# Editing an antibody Fv against a Phenylobacterium nucleotidyltransferase family protein

The starting design is an antibody Fv that sits against helices, strands and loops of a nucleotidyltransferase family protein from Phenylobacterium. The target sequence may represent a single domain.

Target: MMRRDEAIRRLKRGRRRLADLGVGRLFLYGSVARDQAAAGSDVDLLVDPADPAFSIFTLARVQQTCADLLGAPADVHDYDGYVRLAEFNRRVTPDLIRVF

Starting design: VH: QVQLQQSGAELVKPGASVKLSCKASGYTFTKSLMQWVKQRPGQGLEWIGEILPALGITNYNQKFKGKATLTVDTSSSTAYMQLSSLTSEDSAVYYCANRLLGQVYWGQGTTLTVSS VL: DVVMTQTPLSLPVSLGDQASISCRSSQSLENENELSEFHWYLQKPGQSPKLLIYKVSNLQSGVPDRFSGSGSGTDFTLKISRVEAEDLGVYFCSQSTLDSETFGGGTKLEIK

Predicted complex (target, then binder):
Amino acid sequence: MMRRDEAIRRLKRGRRRLADLGVGRLFLYGSVARDQAAAGSDVDLLVDPADPAFSIFTLARVQQTCADLLGAPADVHDYDGYVRLAEFNRRVTPDLIRVF
Amino acid sequence: QVQLQQSGAELVKPGASVKLSCKASGYTFTKSLMQWVKQRPGQGLEWIGEILPALGITNYNQKFKGKATLTVDTSSSTAYMQLSSLTSEDSAVYYCANRLLGQVYWGQGTTLTVSS
Amino acid sequence: DVVMTQTPLSLPVSLGDQASISCRSSQSLENENELSEFHWYLQKPGQSPKLLIYKVSNLQSGVPDRFSGSGSGTDFTLKISRVEAEDLGVYFCSQSTLDSETFGGGTKLEIK
């Protein structure tokens, strides 16, 4: 089971790698952020790009990099597209953690 | 590379319902936000609402609540908009638009004509 | 509700002219509203709208550098340094916030 504090530590350890891929901000949410993850749970993340050239291919590479850092599957989504939705904010923002 | 292919023109009678489709390709459907926009002839653009395919979460312009229903089928990478209780005011071109990583790509539009 | 007001409604030009289109929002779009975004679209005759400039000043891929966007707060401007025939059509500004998006009424760029 992935613990919240461990996920944050592993992702922070990879901050330079993620920044080199164009990540500006990285957020953790979902069951790991609540410290309620089951074995085999994906680690839910949002990325906010720093680089205007950030592409769908870059997003896929960021997802794989996060999975490598975590040693667990990662599900990475576009921060901007998710947080503009009021229902998402209501359900998720109480648990949302800015990793960096 | 990103493409949104919308269904063909519709001619329908007042009081009916219609379901318009928008098939996405060139990206992972569940990684983006899908928006819908109305344009009446000779008029500007009205945002109808949006759906996040990954979670099925919708957000509607208050003006279109009860008129429009947004859904997705992730297995076919297709978004749908159902318009109900059609009137002549619903005659318009309807666009789907993909919002991904700060950029927006539009479909070609579907013309809906409501005529008795 | 945020209202977007464009001026002028019609902008007649000769090819090669500089063109400038203004858009004003009824509310500030400053940084404390990180979810508030301002964009420019072009709709050529018979076509769907296409994104030109996102987040005030960033050119969409494939948009020529004769286009530029600027502004902050409530006042935003799109400029074309030298108008070409392919630039003719209707320009729309838009803003998006948490759970809403609104468009300006449009500015028709046309030949004198």
């Amino acid at each position: 089971m992935m613990r919240r504090d461990e996920a944050i530590r592993r992702l922070k350890r990879g901050r330079r790698r993620l920044a080199d891929l164009g990540v500006g901000r990285l957020f953790l949410y979902g069951s790991v952020a609540r410290d309620q993850a089951a074995a085999g749970s994906d680690v839910d993340l949002l990325v906010d790009p720093a680089d205007p050239a950030f592409s769908i291919f870059t997003l896929a590479r960021v997802q794989q990099t996060c999975a490598d850092l975590l040693g667990a599957p990662a599900d990475v989504h576009d921060y901007d597209g998710y947080v503009r939705l009021a229902e998402f904010n209501r359900r998720v923002t109480p648990d949302l953690i800015r990793v960096f | 590379q990103v493409q949104l292919q919308q269904s063909g023109a519709e001619l329908v009678k007042p009081g009916a319902s219609v379901k318009l489709s928008c098939k996405a390709s060139g990206y992972t459907f569940t990684k983006s936000l899908m928006q819908w926009v109305k344009q009446r002839p000779g008029q500007g653009l009205e945002w109808i609402g949006e759906i996040l395919p990954a979670l099925g979460i919708t957000n509607y312009n208050q003006k279109f609540k009860g008129k429009a229903t947004l859904t997705v089928d992730t297995s076919s990478s297709t978004a749908y908009m159902q318009l109900s209780s059609l009137t002549s005011e619903d005659s318009a071109v309807y666009y789907c638009a993909n919002r991904l990583l700060g950029q927006v790509y539009w479909g070609q539009g579907t013309t809906l004509t409501v005529s008795s | 509700d945020v209202v977007m007001t464009q001026t002028p409604l019609s902008l007649p030009v000769s090819l090669g002219d500089q063109a400038s289109i203004s858009c004003r929002s009824s509310q500030s779009l400053e940084n404390e509203n990180e979810l508030s975004e301002f964009h420019w679209y072009l709709q050529k005759p018979g076509q769907s709208p296409k994104l030109l400039i996102y987040k005030v000043s960033n050119l969409q891929s494939g948009v020529p550098d004769r286009f530029s966007g600027s502004g902050s707060g409530t006042d935003f401007t799109l400029k074309i340094s030298r108008v070409e025939a392919e630039d003719l059509g209707v320009y729309f500004c838009s803003q998006s916030t948490l759970d809403s998006e609104t468009f300006g009424g449009g500015t028709k760029l046309e030949i004198k």

Numbering runs sequentially along each chain, without an antibody numbering scheme. Binder residues are labeled heavy or light.

Heavy CDR-H1 reaches target Q63 and D75, CDR-H2 lies over target L85 and F88, and CDR-H3 meets target F54, I56 and D78. Light CDR-L3 rests against target R84. Nothing here was assayed: all structures and effects on binding are model predictions. Each step edits the incumbent, the best design so far.

## Step 1: heavy K31→L

Heavy K31, in CDR-H1, forms a salt bridge with target D75 and hydrogen bonds to target Q63 and the V76 backbone. The predicted effect of K31→L on binding is unfavorable. No reliable pose emerges, but leucine cannot replace the lysine's polar bonds, which probably explains the loss.

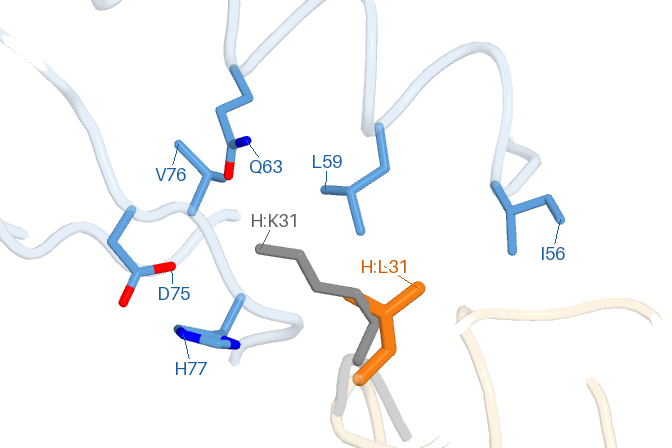
Heavy K31→L near target Q63, D75 and V76, with the old side chain gray, the new one orange and target residues blue. Here and below, any dashes link polar atoms that lie close in one sampled model; the description keeps to bonds found in a majority of the models.

## Step 2: heavy I57→N

Heavy I57, in CDR-H2, lies against target L85, E87, F88 and R91. Given I57→N, the variant is expected to fall short of the incumbent in binding. Its placement is uncertain. A polar amide is presumably a poor cover for the hydrophobic L85 and F88.

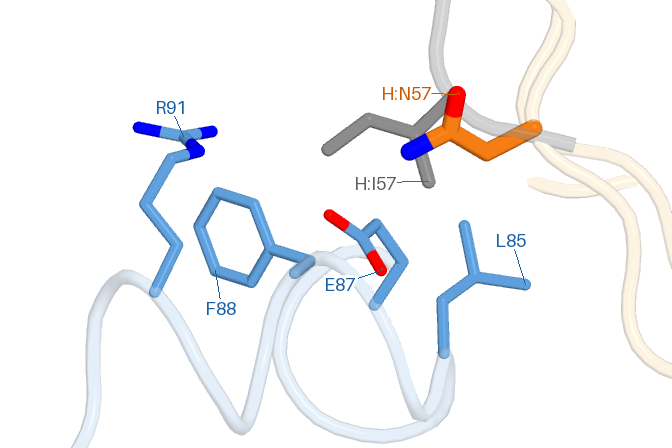
Heavy I57→N beside target L85, E87, F88 and R91.

## Step 3: heavy Q103→R

Heavy Q103, in CDR-H3, has no lasting contact with the target. Once Q103→R is introduced, the Fv is predicted to become a much tighter binder. The arginine hydrogen bonds to the backbone of target P52 and F54, apparently reaching loop carbonyls that the shorter glutamine misses. This variant becomes the incumbent.

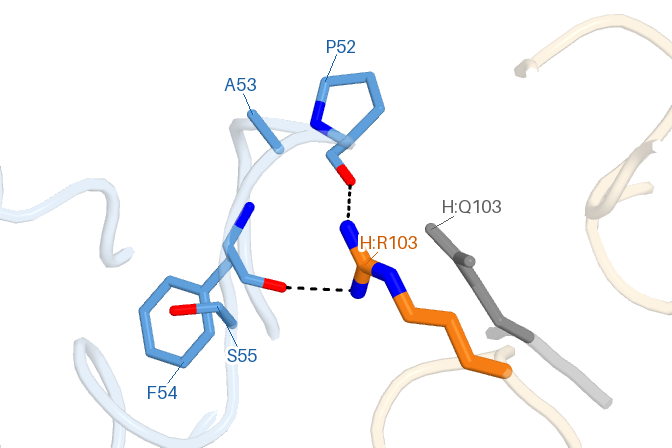
Heavy Q103→R beside the target loop from P52 to S55.

## Step 4: heavy K31→V

In the incumbent, heavy K31 retains its bonds to target Q63, D75 and V76 and also leans on H77. With K31→V, modelled binding comes out weaker. Valine touches target L59 and makes a main-chain hydrogen bond with D78, while heavy L101 gains target I56. These contacts seem not to repay the lost charged amine, which leucine also lacks.

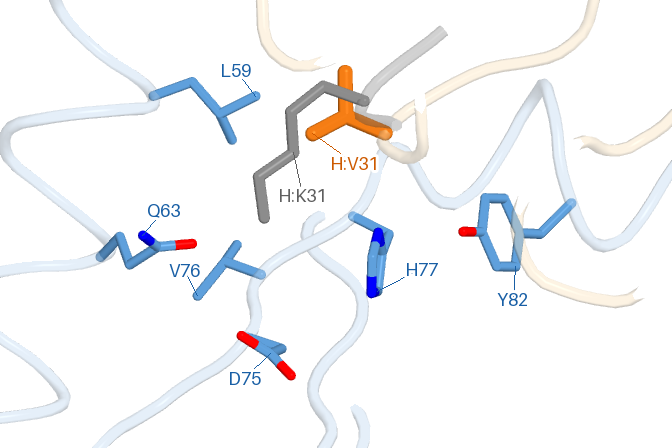
Heavy K31→V among target L59, Q63, D75, V76 and H77.

## Step 5: light N33→L

Light N33, in CDR-L1, makes no consistent target contact. The computed effect of N33→L on binding is unfavorable. The leucine rests on target T93 and bonds to Y79 through its own backbone, but light S100 loses its backbone hydrogen bond to target R84. The new contacts may come at the price of a less favorable seating.

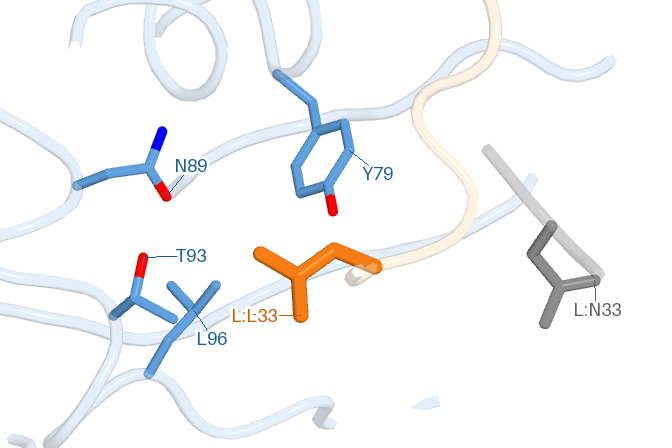
Light N33→L near target Y79 and T93, with the old binder superimposed on the new pose.

## Step 6: light E101→T

Light E101, in CDR-L3, only grazes target R84. Given E101→T, the variant is expected to bind less well than the incumbent. Threonine makes no stable contact, and target R84 loses its packing with heavy L33 and its bonds to the light D99 and S100 backbones. The glutamate's charge may help hold that arginine in place.

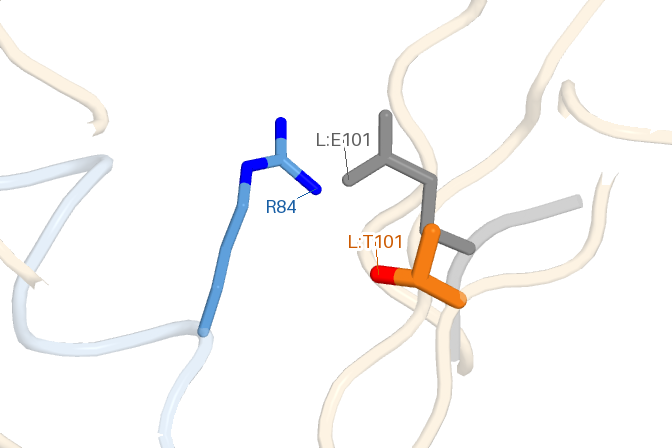
Light E101→T near target R84.

## Step 7: heavy R103→V

Heavy R103 bonds to the backbone of target P52 and F54. Once R103→V is introduced, the Fv is predicted to become a much weaker binder. The model finds no dependable pose. Valine is short and has no side-chain donor, so the result supports a need for both reach and hydrogen bonding here.

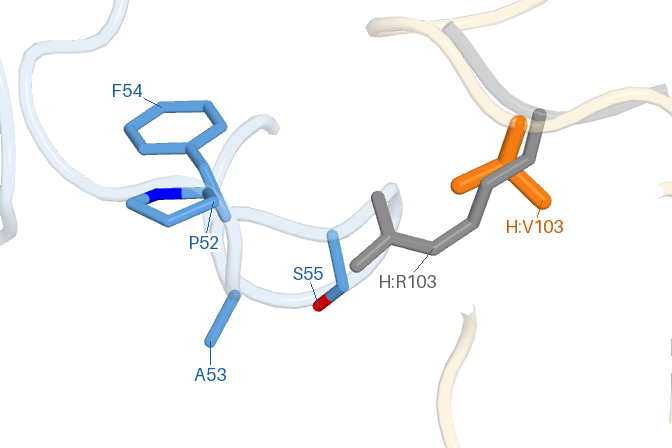
Heavy R103→V beside target P52, A53, F54 and S55.

## Step 8: heavy L52→A

Heavy L52, in CDR-H2, contacts target Y82 and L85. With L52→A, predicted binding comes out about equal to the incumbent's. Alanine just brushes L85, and light D99 and S100 lose their bonds to target R84. However, heavy L55 picks up target Y82 and heavy L33 picks up G81, so neighbors appear to compensate. The incumbent keeps its leucine.

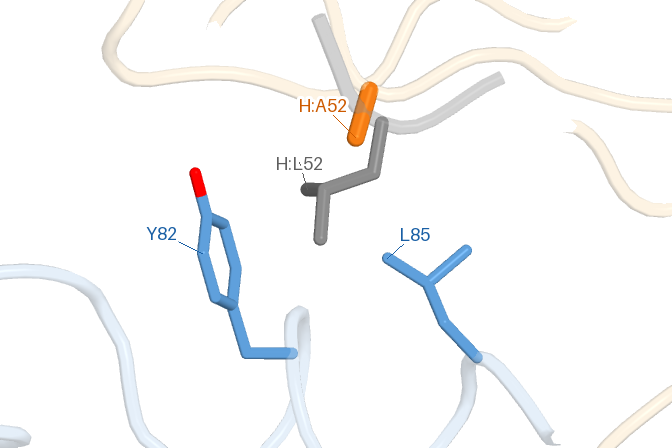
Heavy L52→A beside target Y82 and L85.

## Step 9: heavy L33→F

Heavy L33, in CDR-H1, nestles against target R84 and L85. The predicted effect of L33→F on binding is strongly unfavorable. The complex has no trustworthy pose to inspect, but a rigid aromatic ring may be too large for this space.

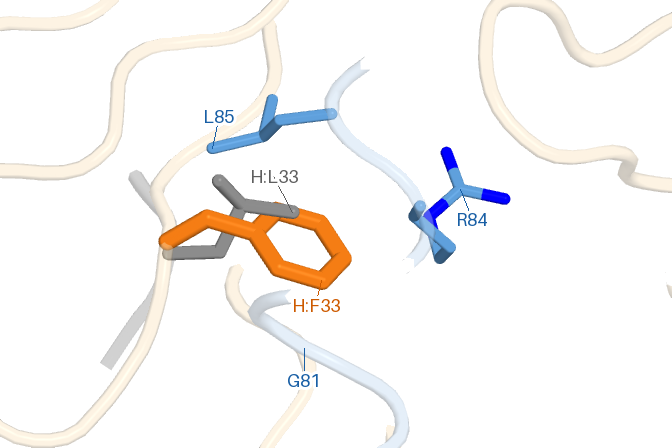
Heavy L33→F near target G81, R84 and L85.

## Step 10: heavy L101→M

Heavy L101, in CDR-H3, contacts target F54, S55 and D78, and its backbone bonds to D78. Given L101→M, the variant is expected to trail the incumbent in binding.

Methionine keeps the F54 and D78 contacts and trades S55 for target P49 and L59. Heavy R99 replaces light K55 as the salt-bridge partner of target D80, heavy L100 gains target D78, and light Y54 gains target P52. These contacts do not explain the decline, though leucine's compact shape may simply fit better.

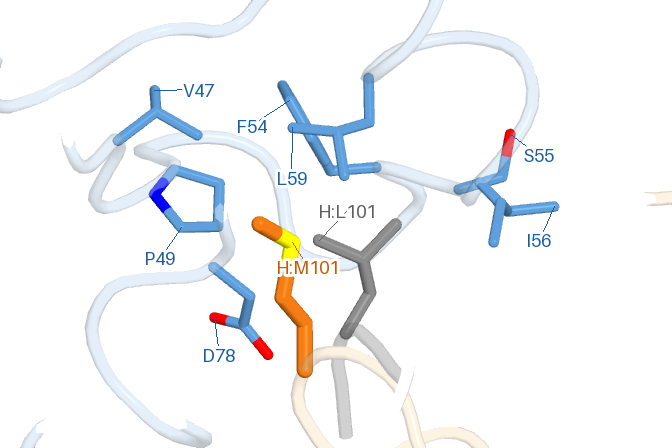
Heavy L101→M among target P49, F54, S55, L59 and D78.

## Step 11: heavy L52→F

Heavy L52 sits against target Y82 and L85. Once L52→F is introduced, the Fv is predicted to become a far weaker binder, and its pose is unresolved. Since alanine is tolerated, crowding is the likely cause: the position seems to accept less bulk but not more.

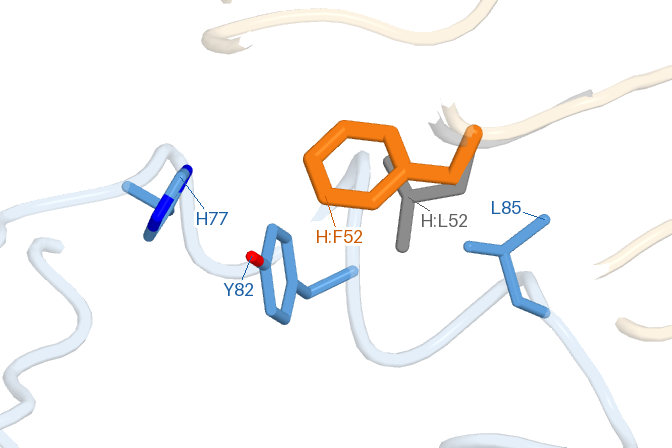
Heavy L52→F near target H77, Y82 and L85.

## Step 12: heavy L101→Y

Heavy L101 lies between target F54, S55 and D78. With L101→Y, computed binding comes out far weaker than the incumbent's. No clear pose results. Together with methionine, tyrosine suggests a site that resists longer side chains, especially a bulky ring.

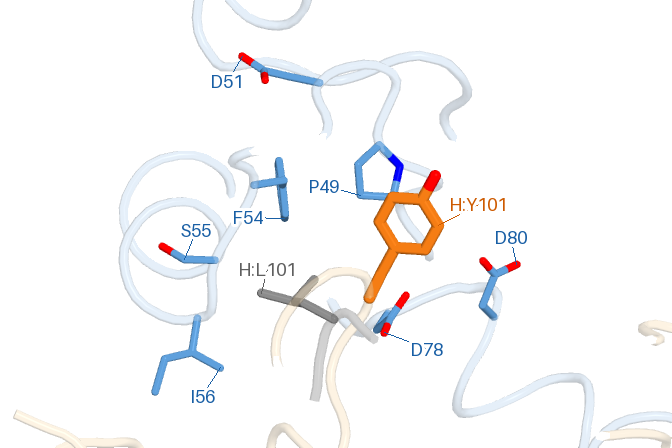
Heavy L101→Y among target F54, S55, I56 and D78.

## Step 13: light T97→Q

Light T97, in CDR-L3, bonds to target R84 through its backbone. The predicted effect of T97→Q on binding is essentially null. Glutamine makes no persistent contact, and light D99 and S100 also release R84, while the light S96 backbone takes it up. The loop apparently has alternative ways to hold this arginine. The edit is not kept.

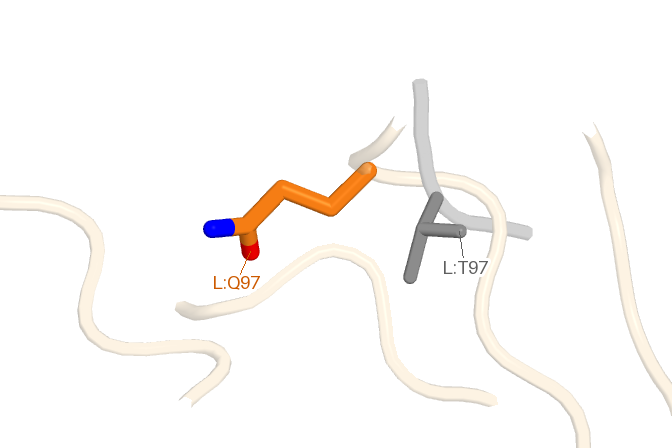
Light T97→Q, with no target residue close enough to be drawn.

## Step 14: light E37→N

Light E37, in CDR-L1, places its negative charge near target D80. Given E37→N, the variant is expected to surpass the incumbent in binding. Asparagine hydrogen bonds to D80, whose salt bridge passes from light K55 to heavy R99. That exchange also occurs in step 10, so the likelier source of the gain is replacing repulsion with a hydrogen bond. This variant, which retains heavy R103, becomes the incumbent.

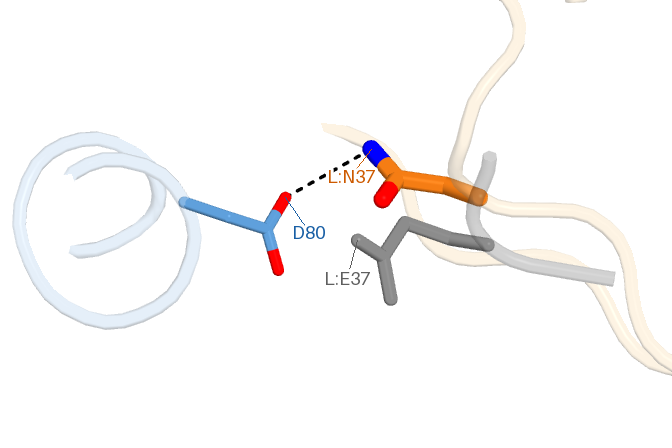
Light E37→N beside target D80.

## Step 15: heavy L33→E

Heavy L33 still contacts target R84 and L85. Once L33→E is introduced, the Fv is predicted to become a weaker binder. Glutamate forms a salt bridge with R84 and touches G81, and light D99 gains a bond to the target A86 backbone. However, both this position and heavy I57 lose target L85, and heavy K31 loses H77. The ion pair probably cannot offset burying a charge and giving up hydrophobic packing.

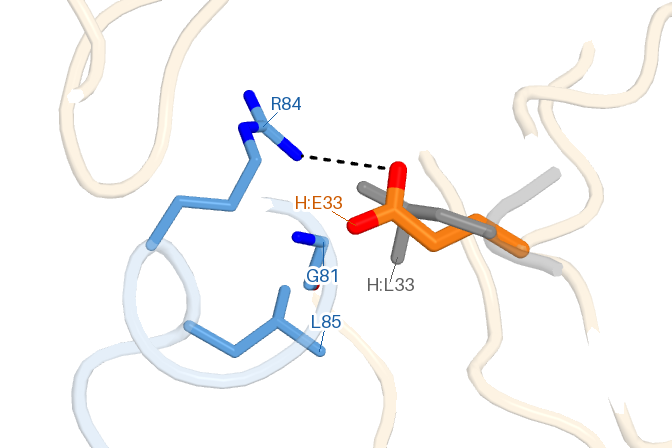
Heavy L33→E near target G81, R84 and L85.

## Step 16: light D99→N

Light D99, in CDR-L3, shares a main-chain hydrogen bond with target R84. With D99→N, modelled binding comes out about the same. Asparagine keeps that bond and adds one to the target A86 backbone, without evident benefit. The side-chain charge seems to matter little, and the incumbent stands.

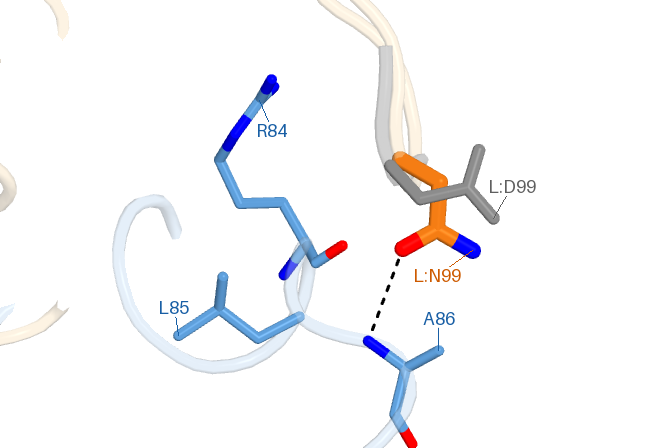
Light D99→N beside target R84, L85 and A86.

## Step 17: heavy M34→S

Heavy M34, in CDR-H1, does not regularly touch the target. The predicted effect of M34→S on binding is negligible. Serine likewise stays out of contact. The salt bridge between heavy R99 and target D80 disappears, suggesting that it contributes little. The edit is not carried forward.

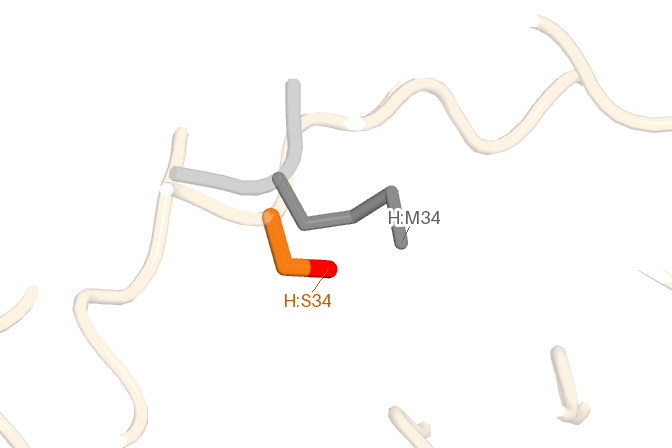
Heavy M34→S, with no target residue near enough to be shown.

## Step 18: heavy L33→A

Heavy L33 covers target R84 and L85. Given L33→A, the variant is expected to fall far short of the incumbent in binding. Its pose is uncertain, but alanine plausibly leaves a cavity. Taken with phenylalanine and glutamate, this suggests that the site needs a nonpolar side chain of about leucine's size.

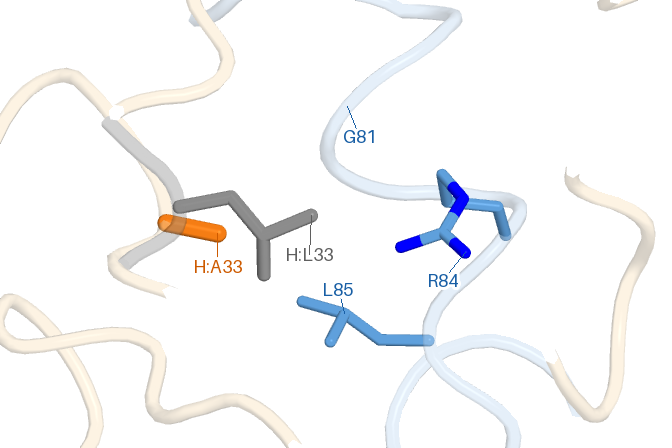
Heavy L33→A near target G81, R84 and L85.

## The resulting design

The best design overall carries heavy Q103→R and light E37→N. It is predicted to bind far better than the starting design, with moderate confidence in the modelled interface.

Final design: VH: QVQLQQSGAELVKPGASVKLSCKASGYTFTKSLMQWVKQRPGQGLEWIGEILPALGITNYNQKFKGKATLTVDTSSSTAYMQLSSLTSEDSAVYYCANRLLGRVYWGQGTTLTVSS VL: DVVMTQTPLSLPVSLGDQASISCRSSQSLENENELSNFHWYLQKPGQSPKLLIYKVSNLQSGVPDRFSGSGSGTDFTLKISRVEAEDLGVYFCSQSTLDSETFGGGTKLEIK

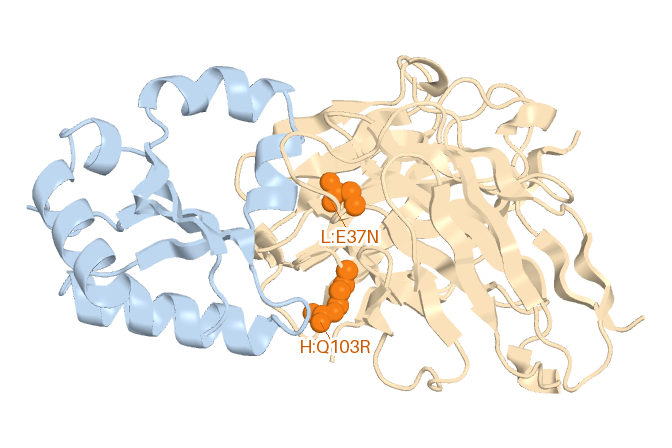
The whole final complex, with the target pale blue, the binder pale orange and the side chains that differ from the start as orange spheres.

## What this target wants from a binder

At the polar sites, the predictions favor arginine at heavy 103 for the backbone of target P52 and F54, lysine at heavy 31 for target Q63, D75 and V76, and a neutral amide at light 37 beside target D80. Around target R84, they favor keeping glutamate at light 101, while the tested edits at light 97 and 99 are tolerated.

For packing, they favor leucine at heavy 33 and isoleucine at heavy 57 around target L85, and leucine at heavy 101 against target F54. Heavy 52 accepts leucine or alanine.

They disfavor aromatic rings at heavy 33, 52 and 101, a small or charged residue at heavy 33, an amide at heavy 57, and an acid at light 37. They also disfavor aliphatic replacements at heavy 31, heavy 103 and light 33, even where these create new contacts.